Scientist: What surface does this antibody Fv cover on its target, the Eubacteriales nucleoid-associated protein BN3662_00519?

Target: MNIAQLMKQANQMQKKLNKVQNAFNEKVFDFVSDDGNIQGQMKGNMEIVKLAIDEALLTAENKTKLEDLLVETLNQKRGEIAKQKEEEIGSIAGNVSMPNLF

Starting design: VH: QVQLVESGGGLVKPGGSLRLSCAASGFTFSHTWMNWVRQAPGKGLEWVGRIKDKKNSYTTDHAAPVKGRFAISRDDSENTLYLQMNSLKTEDTAVYYCTTAKRNLFNDNIWWGGVWGQGTMVTVSS VL: DIQMTQSPSSLSASVGDRVTITCRAGQSIDINLNWYQQKPGKAPKLLIYAADRLKSGVPSRFSGSGSGTDFTLTISSLQREDFATYYCQQGYSLYSFGGGTKVEIK

Computed backbone of the complex, before any changes:
């Protein structure tokens, strides 16, 4: 395989990776807090597209609890999505064999 | 920390009555639907009944085997759920758990995402 | 009540095995199906809600699938702490539980 053929295969790999990454960014993931009172959806690009808070948390006494649960719930889901994105991209790279040209 | 603690279990003769309590803490009990679930020794889980919140008029539903004999109530000021059991039978012998009921906040479907107590044992025996 | 049929009633497995438990609803319950783990002398613990959604803090080796009437709980690589009884439960119309599946050490 000459250098021109290697560059063509590298470009095809890059296009495949971009397509997979773009598709992942549009995936929708549900999240829920440990107590179930905060629920929502986050996309693979980390956009929050839905959020609901049970009225059980909407009191002055629960202000700190609500704030803590929001931070915990959103950050946990963000970390899970980031890990899954890394695994999905790694799966594509691991499933594609590049011939050794040299 | 969300916690549920059942109490009031014990030994009772057939035909007798018993009242179970479930003390709740760590969440807004008054806005939470509650369940009773039981488990006979060595057997599976069996739903007993449910009580909704004040917004839903404290509506109750019961499983067929206990309908008419058991009554579920709650005291939101004391964060306490109750199960009044009347006309007890030997087949009512079980560990009784209280649990929270969680709703899907985006639609009308209901799922259990709830907290469970450790249970209280009720033995109905001559 | 919607009847829930769970199978098998028991199984024996070794650490590292892939375990599959099934649950069938007597009518369509959409995705309103939950999975619980119960160890002897303990209260049940929620693992999966809405058929396939893993509760926070539950290991990723647990997964759920299905909709309508047929549902599956899978443990991809069984661990020593996973020997327990598992129950499915529908929340579509009132509540009902499957009969349970006891997972025992081989």
């Amino acid at each position: 395989m000459n250098i021109a053929q290697l560059m063509k295969q590298a470009n095809q790999m890059q296009k495949k990776l971009n397509k997979v990454q773009n598709a992942f960014n549009e995936k929708v993931f549900d999240f829920v807090s440990d107590d179930g009172n905060i629920q929502g959806q986050m996309k693979g690009n980390m956009e929050i597209v839905k959020l609901a808070i049970d009225e059980a948390l909407l009191t002055a006494e629960n202000k700190t609890k609500l704030e803590d649960l929001l931070v915990e719930t959103l950050n946990q889901k963000r970390g899970e999505i980031a890990k899954q994105k890394e695994e999905e991209i790694g799966s594509i790279a691991g499933n594609v064999s590049m011939p050794n040209l040299f | 920390q969300v916690q549920l603690v059942e109490s009031g279990g014990g030994l009772v003769k057939p035909g007798g009555s018993l009242r179970l309590s479930c003390a709740a803490s760590g969440f807004t009990f008054s806005h939470t639907w509650m369940n009773w679930v039981r488990q006979a020794p060595g057997k599976g889980l069996e739903w007993v009944g449910r009580i909704k919140d004040k917004k839903n008029s404290y509506t109750t539903d019961h499983a067929a085997p206990v309908k008419g004999r058991f009554a579920i109530s709650r005291d939101d000021s004391e964060n306490t759920l109750y199960l009044q059991m009347n006309s007890l039978k030997t087949e009512d012998t079980a560990v009784y758990y209280c649990t929270t009921a969680k709703r899907n906040l985006f639609n009308d479907n209901i799922w259990w995402g709830g907290v469970w107590g450790q249970g209280t044992m009720v033995t109905v025996s001559s | 009540d919607i009847q829930m049929t769970q199978s098998p009633s028991s199984l024996s497995a070794s650490v590292g095995d892939r375990v599959t438990i099934t649950c069938r609803a007597g009518q369509s319950i959409d995705i309103n199906l939950n999975w619980y783990q119960q160890k002897p002398g303990k209260a049940p613990k929620l693992l999966i809600y809405a058929a396939d959604r893993l509760k926070s803090g539950v290991p990723s080796r647990f997964s759920g699938s299905g909709s309508g009437t047929d549902f599956t709980l899978t443990i991809s690589s069984l661990q020593r702490e996973d020997f327990a009884t598992y129950y499915c439960q529908q929340g579509y119309s009132l509540y009902s539980f499957g009969g349970g599946t006891k997972v025992e050490i081989k």

Colleague: A sheet face, from Asp30 and Val32 across Gln39 to Ala52, plus acidic loops and the helix around Ala56. Target residues have no prefix, while H: and L: mark the binder's heavy and light chains, each numbered sequentially. Every structure and change in binding here is computed, not measured.

Scientist: With the starting design as the reference, tell me plainly whether L:Ser56→Ala helps or harms binding.

Colleague: Probably harms, according to the prediction. This CDR-L2 serine only grazes Asp34 and Gln76, and the mutant cannot be placed reliably. Such slight contacts explain little.

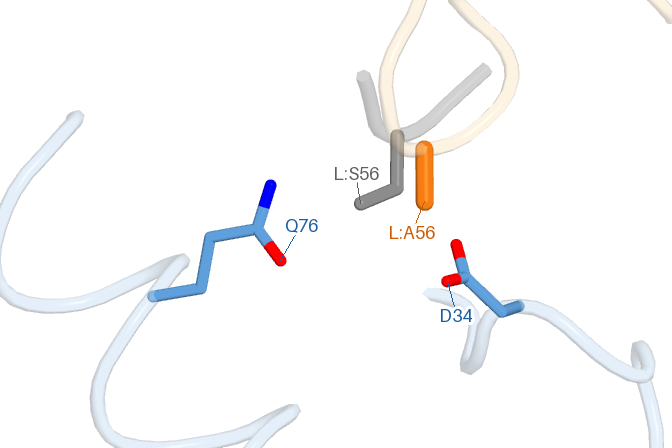
L:Ser56→Ala, laid onto the reference pose near Asp34 and Gln76, with the old side chain gray, the new one orange and target residues blue. Throughout, dashed lines are the polar contacts of just the one model drawn; some don't hold up in repeat predictions, and the text doesn't count them.

Scientist: Do H:Trp111→Phe and L:Arg53→Ser render the binder less effective?

Colleague: No, it is predicted to be about equally effective, and the reference stays. Neither aromatic at H:111, in CDR-H3, makes steady contact. Serine in CDR-L2 gives up arginine's packing and salt bridge with Asp30, and H:Lys102 loses its hydrogen bond to the Asp35 backbone. Those links seem dispensable in this combination.

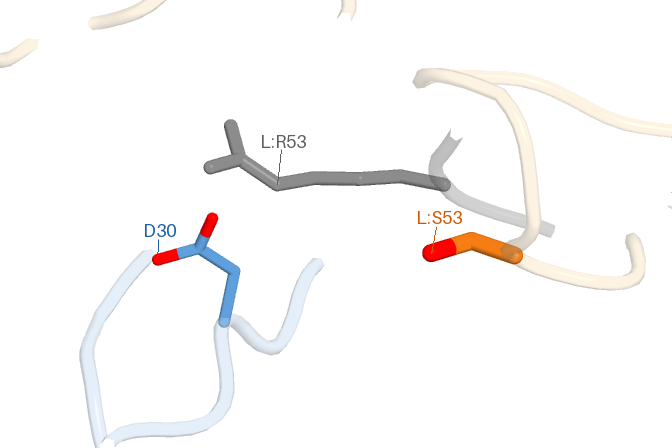
L:Arg53→Ser, shown with Asp30.

Scientist: Evaluate the effect of H:Lys102→Ile, H:Arg103→Lys and H:Val115→Lys on affinity.

Colleague: Predicted affinity increases, and this mutant becomes the reference. All three lie in CDR-H3. H:Ile102 still packs on Gly36 but drops lysine's hydrogen bonds to Asp35 and Asn37. H:Lys103 keeps the backbone hydrogen bond to Gln39 while losing arginine's salt bridge with Asp54. H:Lys115 pairs with Asp34, where valine had no steady contact. A positive charge may be better placed there, but no swap can take sole credit.

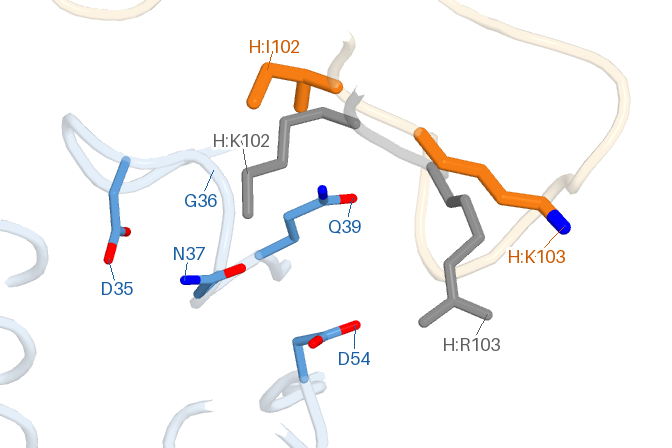
H:Lys102→Ile and H:Arg103→Lys, shown with Asp35, Gly36, Asn37, Gln39 and Asp54.

Scientist: Estimate whether H:His31→Phe improves, impairs or maintains binding.

Colleague: It likely impairs it, in the model. The CDR-H1 histidine rests on Ala56. Phenylalanine adds contact with Glu55, but the salt bridge between H:Lys115 and Asp34 disappears. A wholly nonpolar ring may suit this acidic edge poorly and shift the fit.

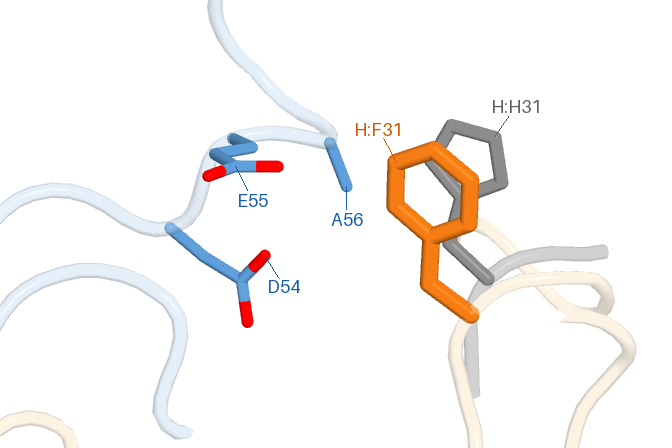
H:His31→Phe, shown with Asp54, Glu55 and Ala56.

Scientist: Predict the consequence of H:Ile102→Val, H:Phe106→Tyr and L:Tyr49→Arg for target engagement.

Colleague: Far weaker predicted engagement, with no dependable pose. In the reference, H:Ile102 covers Gly36, and H:Phe106 of CDR-H3 lies across Gln39, Gly40, Lys50, Leu51 and Ala52. The framework residue L:Tyr49 touches Val32 and Asp30 and hydrogen-bonds to the latter. With all these sites altered together, the cause is unclear.

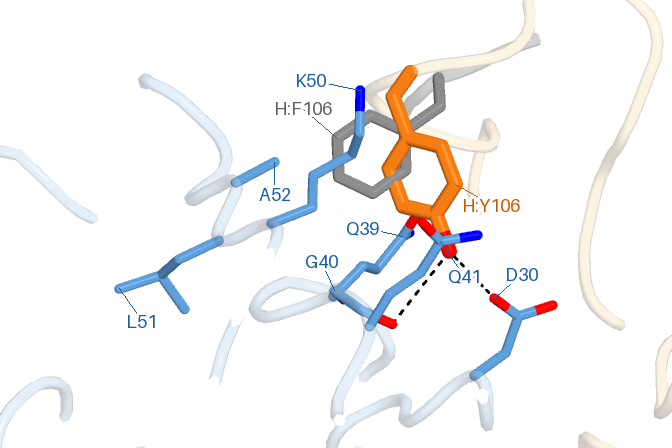
H:Phe106→Tyr, shown with Gln39, Gly40, Lys50, Leu51 and Ala52.

Scientist: Is the mutant with H:His31→Met and H:Leu105→Ile predicted to strengthen or weaken binding?

Colleague: To weaken it greatly, leaving its placement uncertain. H:Leu105, in CDR-H3, normally packs on Gln39, Ala52, Ile53 and Asp54, and its backbone hydrogen-bonds to Gln39. Isoleucine branches closer to the backbone and might spoil that fit, though replacing the histidine on Ala56 could also be responsible.

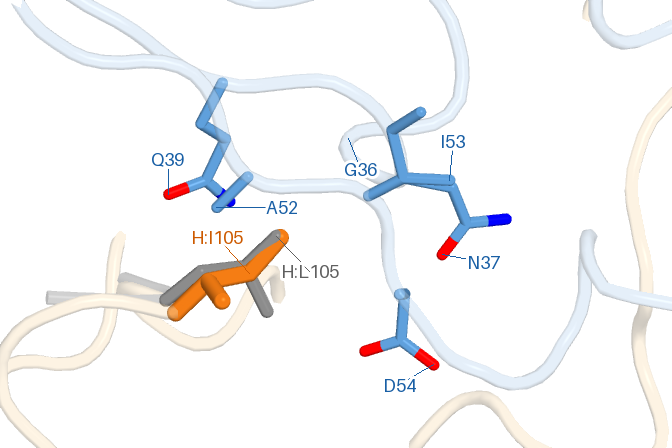
H:Leu105→Ile, shown with Gln39, Ala52, Ile53 and Asp54.

Scientist: Do H:Ala101→Gly, H:Ile102→Lys and H:Trp112→Tyr help or harm?

Colleague: They are predicted to harm binding badly, and no convincing pose emerges. In the reference, H:Ala101 makes no steady contact, H:Ile102 sits on Gly36, and H:Trp112 brushes Val32 and Gln39. The starting design accommodates lysine at H:102, so the surrounding swaps probably matter. Glycine, for instance, could loosen CDR-H3.

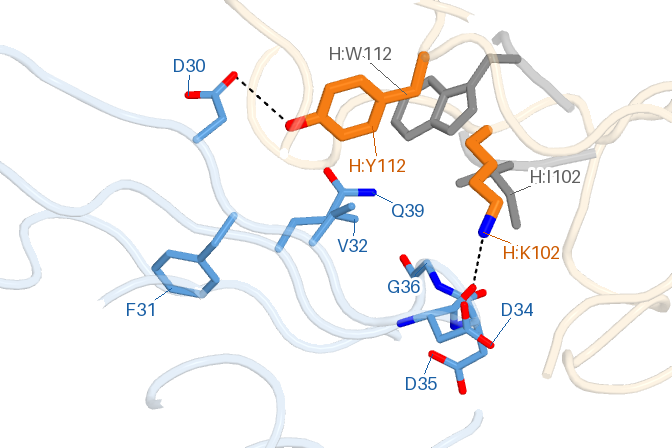
H:Ile102→Lys and H:Trp112→Tyr, shown with Val32, Asp35, Gly36 and Gln39.

Scientist: Would H:Ile102→Ser with L:Tyr49→Asn make the binder less effective?

Colleague: Yes, far less in the prediction, which settles on no trustworthy arrangement. Small polar groups replace the side chains covering Gly36 and the Asp30 and Val32 patch. Lost packing is a plausible cause, at either site or both.

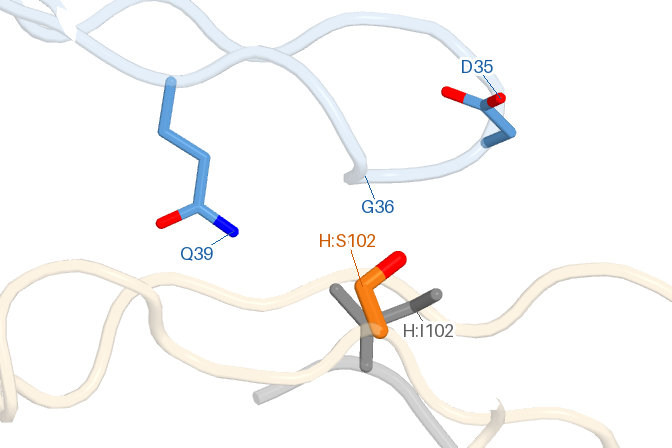
H:Ile102→Ser, shown with Asp35, Gly36 and Gln39.

Scientist: How does H:Phe106→Tyr alone affect affinity?

Colleague: Computed affinity decreases. Tyrosine gains hydrogen bonds to Asp30 and the Gly40 backbone and touches Gln41, but leaves Leu51. H:Val2 and H:Phe27 also pick up contacts with Asp34 and Asp35. I infer that accommodating the hydroxyl costs more than the new bonds repay. The drop is smaller than with H:Ile102→Val and L:Tyr49→Arg alongside, suggesting at least one of those also hurts.

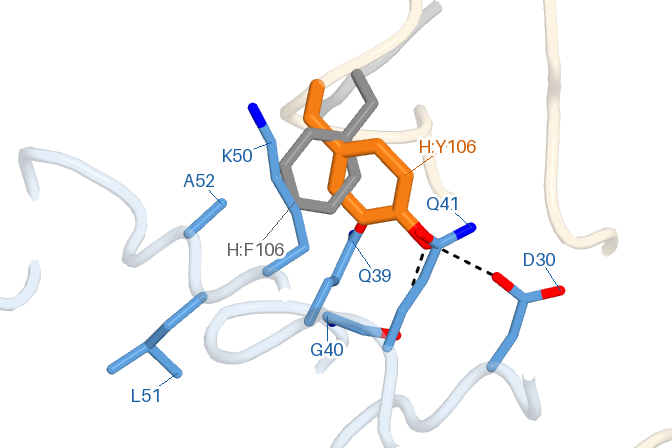
H:Phe106→Tyr, shown with Asp30, Gly40, Gln41 and Leu51.

Scientist: What is your estimate for H:Thr28→Ile?

Colleague: It likely improves modelled binding, and it becomes the reference. In CDR-H1, threonine packs only on Ala56, whereas isoleucine also reaches Leu57. Trading a hydroxyl for more hydrocarbon plausibly suits this nonpolar spot on the helix. Elsewhere, H:Val2 meets Asp34 and L:Ser56 hydrogen-bonds to Lys77.

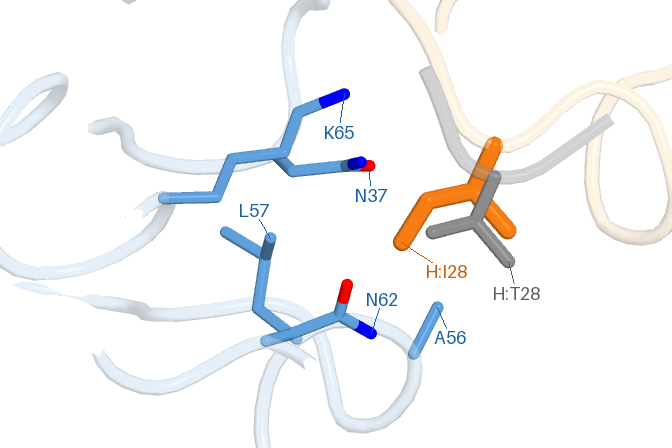
H:Thr28→Ile, shown with Ala56, Leu57, Asn62 and Lys65.

Scientist: Predict what H:His31→Tyr, H:Ile102→Met and H:Trp112→Tyr do to engagement.

Colleague: Probably weaker engagement, so the reference holds. H:Tyr31 stays on Ala56, H:Met102 touches Asp35 as well as Gly36, and H:Lys115 gains packing on Asp34. However, H:Trp112 packs on Val32 in the current reference, and tyrosine only skims Val32 and Gln39. That lost cover may contribute, though the swaps cannot be separated.

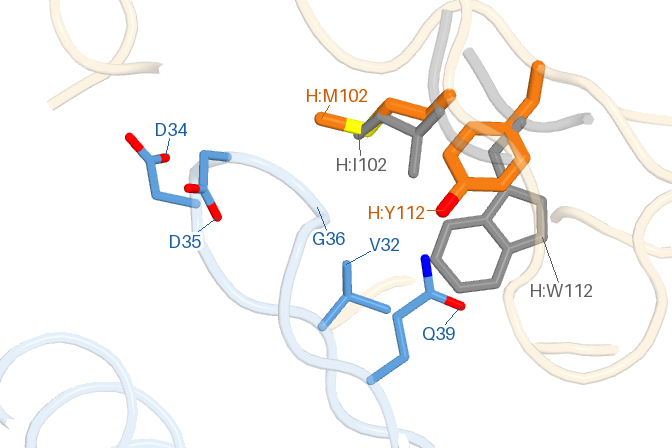
H:Ile102→Met and H:Trp112→Tyr, shown with Val32, Asp35, Gly36 and Gln39.

Scientist: Should H:Asp108→Gly with L:Ser93→Gly strengthen or weaken binding?

Colleague: The pair is predicted to strengthen it, and both are carried forward. Neither position, in CDR-H3 and CDR-L3 respectively, touches the target steadily before or after, so contacts offer no explanation. Removing a negative charge when the target surface is acidic, or freeing a loop to bend, might help.

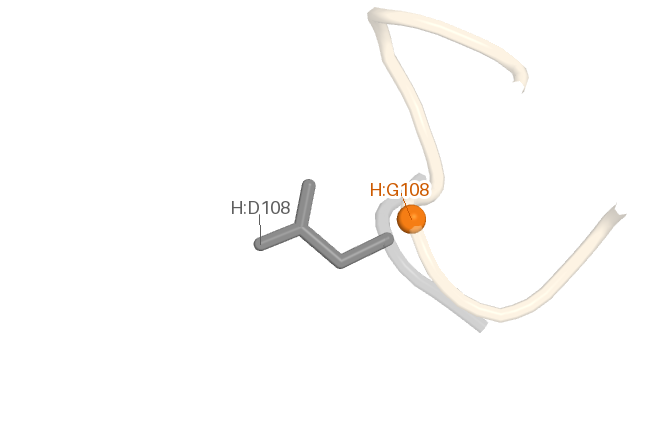
H:Asp108→Gly, with no target residue near enough to draw.

Scientist: Plainly, does H:Trp112→Ser help or harm?

Colleague: Harms, by the prediction. Serine makes no steady contact where tryptophan packs on Val32, and L:Tyr49 loses its hydrogen bond to Asp30. The large ring seems to cover the valine and perhaps steadies its neighbours, which fits the setbacks in both mutants with tyrosine here.

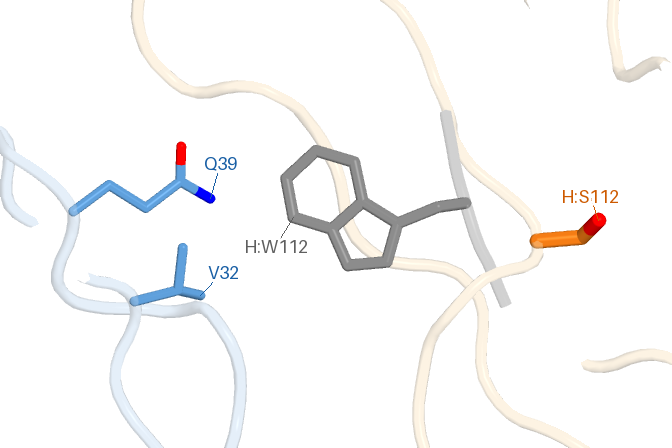
H:Trp112→Ser, shown with Val32 and Gln39.

Scientist: Do H:Gly113→Leu and L:Tyr49→Lys render the binder less effective?

Colleague: No, more effective in the model, giving a new reference. L:Lys49 trades tyrosine's hydrogen bond to Asp30 and packing on Val32 for a salt bridge with Asp30. Position H:113, in CDR-H3, has no steady contact either way, although leucine could reshape the loop. The charge pairing is an attractive explanation, but it is not isolated, and the earlier mutant that included L:Arg49 fares badly.

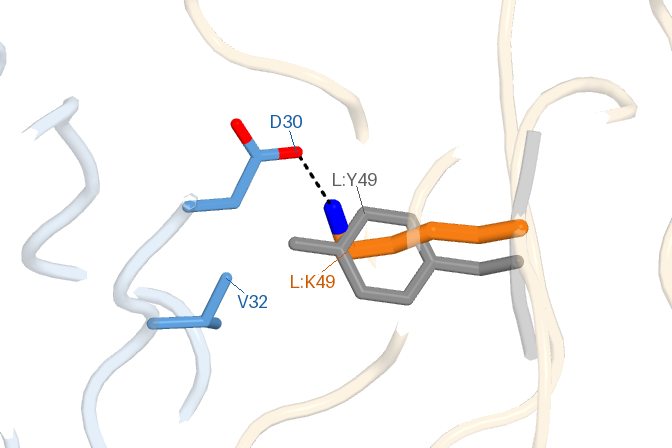
L:Tyr49→Lys, shown with Asp30 and Val32.

Scientist: Evaluate H:Leu105→Trp together with L:Arg53→Ser.

Colleague: Predicted affinity falls sharply, and the reference stays. Tryptophan keeps the backbone bond to Gln39 and packs on Gln39, Ala52 and Asp54, but exchanges Ile53 for Asn37. H:His31 moves from Ala56 to Asp54, H:Val2 leaves Asp34, and H:Asn104 bonds to Asp30, suggesting that the bulky ring displaces the binder. Serine also forfeits arginine's links to Asp30 and the Val28 backbone. That swap is tolerated earlier, so I suspect tryptophan more, though the background has changed.

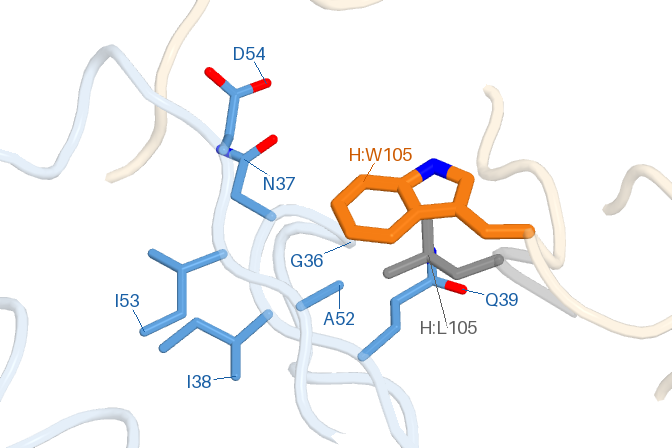
H:Leu105→Trp, with the reference laid onto the new pose, shown with Asn37, Gln39, Ala52, Ile53 and Asp54.

Scientist: Which design comes out best overall?

Colleague: The current reference, carrying H:Thr28→Ile, H:Lys102→Ile, H:Arg103→Lys, H:Asp108→Gly, H:Gly113→Leu, H:Val115→Lys, L:Tyr49→Lys and L:Ser93→Gly. It is predicted to bind far better than the starting design, with a confidently modelled interface.

Final design: VH: QVQLVESGGGLVKPGGSLRLSCAASGFIFSHTWMNWVRQAPGKGLEWVGRIKDKKNSYTTDHAAPVKGRFAISRDDSENTLYLQMNSLKTEDTAVYYCTTAIKNLFNGNIWWLGKWGQGTMVTVSS VL: DIQMTQSPSSLSASVGDRVTITCRAGQSIDINLNWYQQKPGKAPKLLIKAADRLKSGVPSRFSGSGSGTDFTLTISSLQREDFATYYCQQGYGLYSFGGGTKVEIK

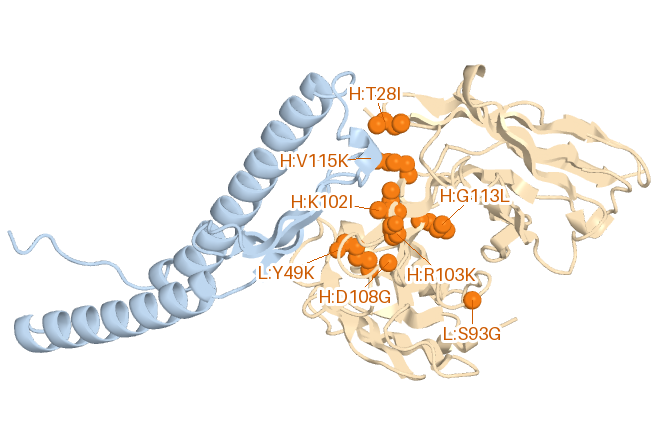
The final complex, with the target pale blue, the binder pale orange and side chains that differ from the start as orange spheres.

Scientist: So what does this target want from a binder?

Colleague: The predictions favor a closely fitting hydrophobic centre: H:Leu105 and H:Phe106 on the sheet around Gln39 and Ala52, with the backbones of H:103 and H:105 bonded to Gln39. Around it, they favor a large aromatic at H:112 over Val32, isoleucine at H:28 and histidine at H:31 against Ala56, and isoleucine at H:102 on Gly36.

At the rim, the best design sets positive charges against aspartates, with H:Lys115 facing Asp34, and L:Lys49 and L:Arg53 facing Asp30, while L:Ser56 hydrogen-bonds to Lys77 and the Asp30 backbone. The support for those charges and for H:Ile102 comes from combined swaps, so it is less certain.

The predictions argue against tyrosine at H:106, phenylalanine at H:31, shrinking H:112 and, more tentatively, reshaping H:105 or removing the hydroxyl of L:Ser56. Extra hydrogen bonds do not appear to pay when the central packing shifts to make them.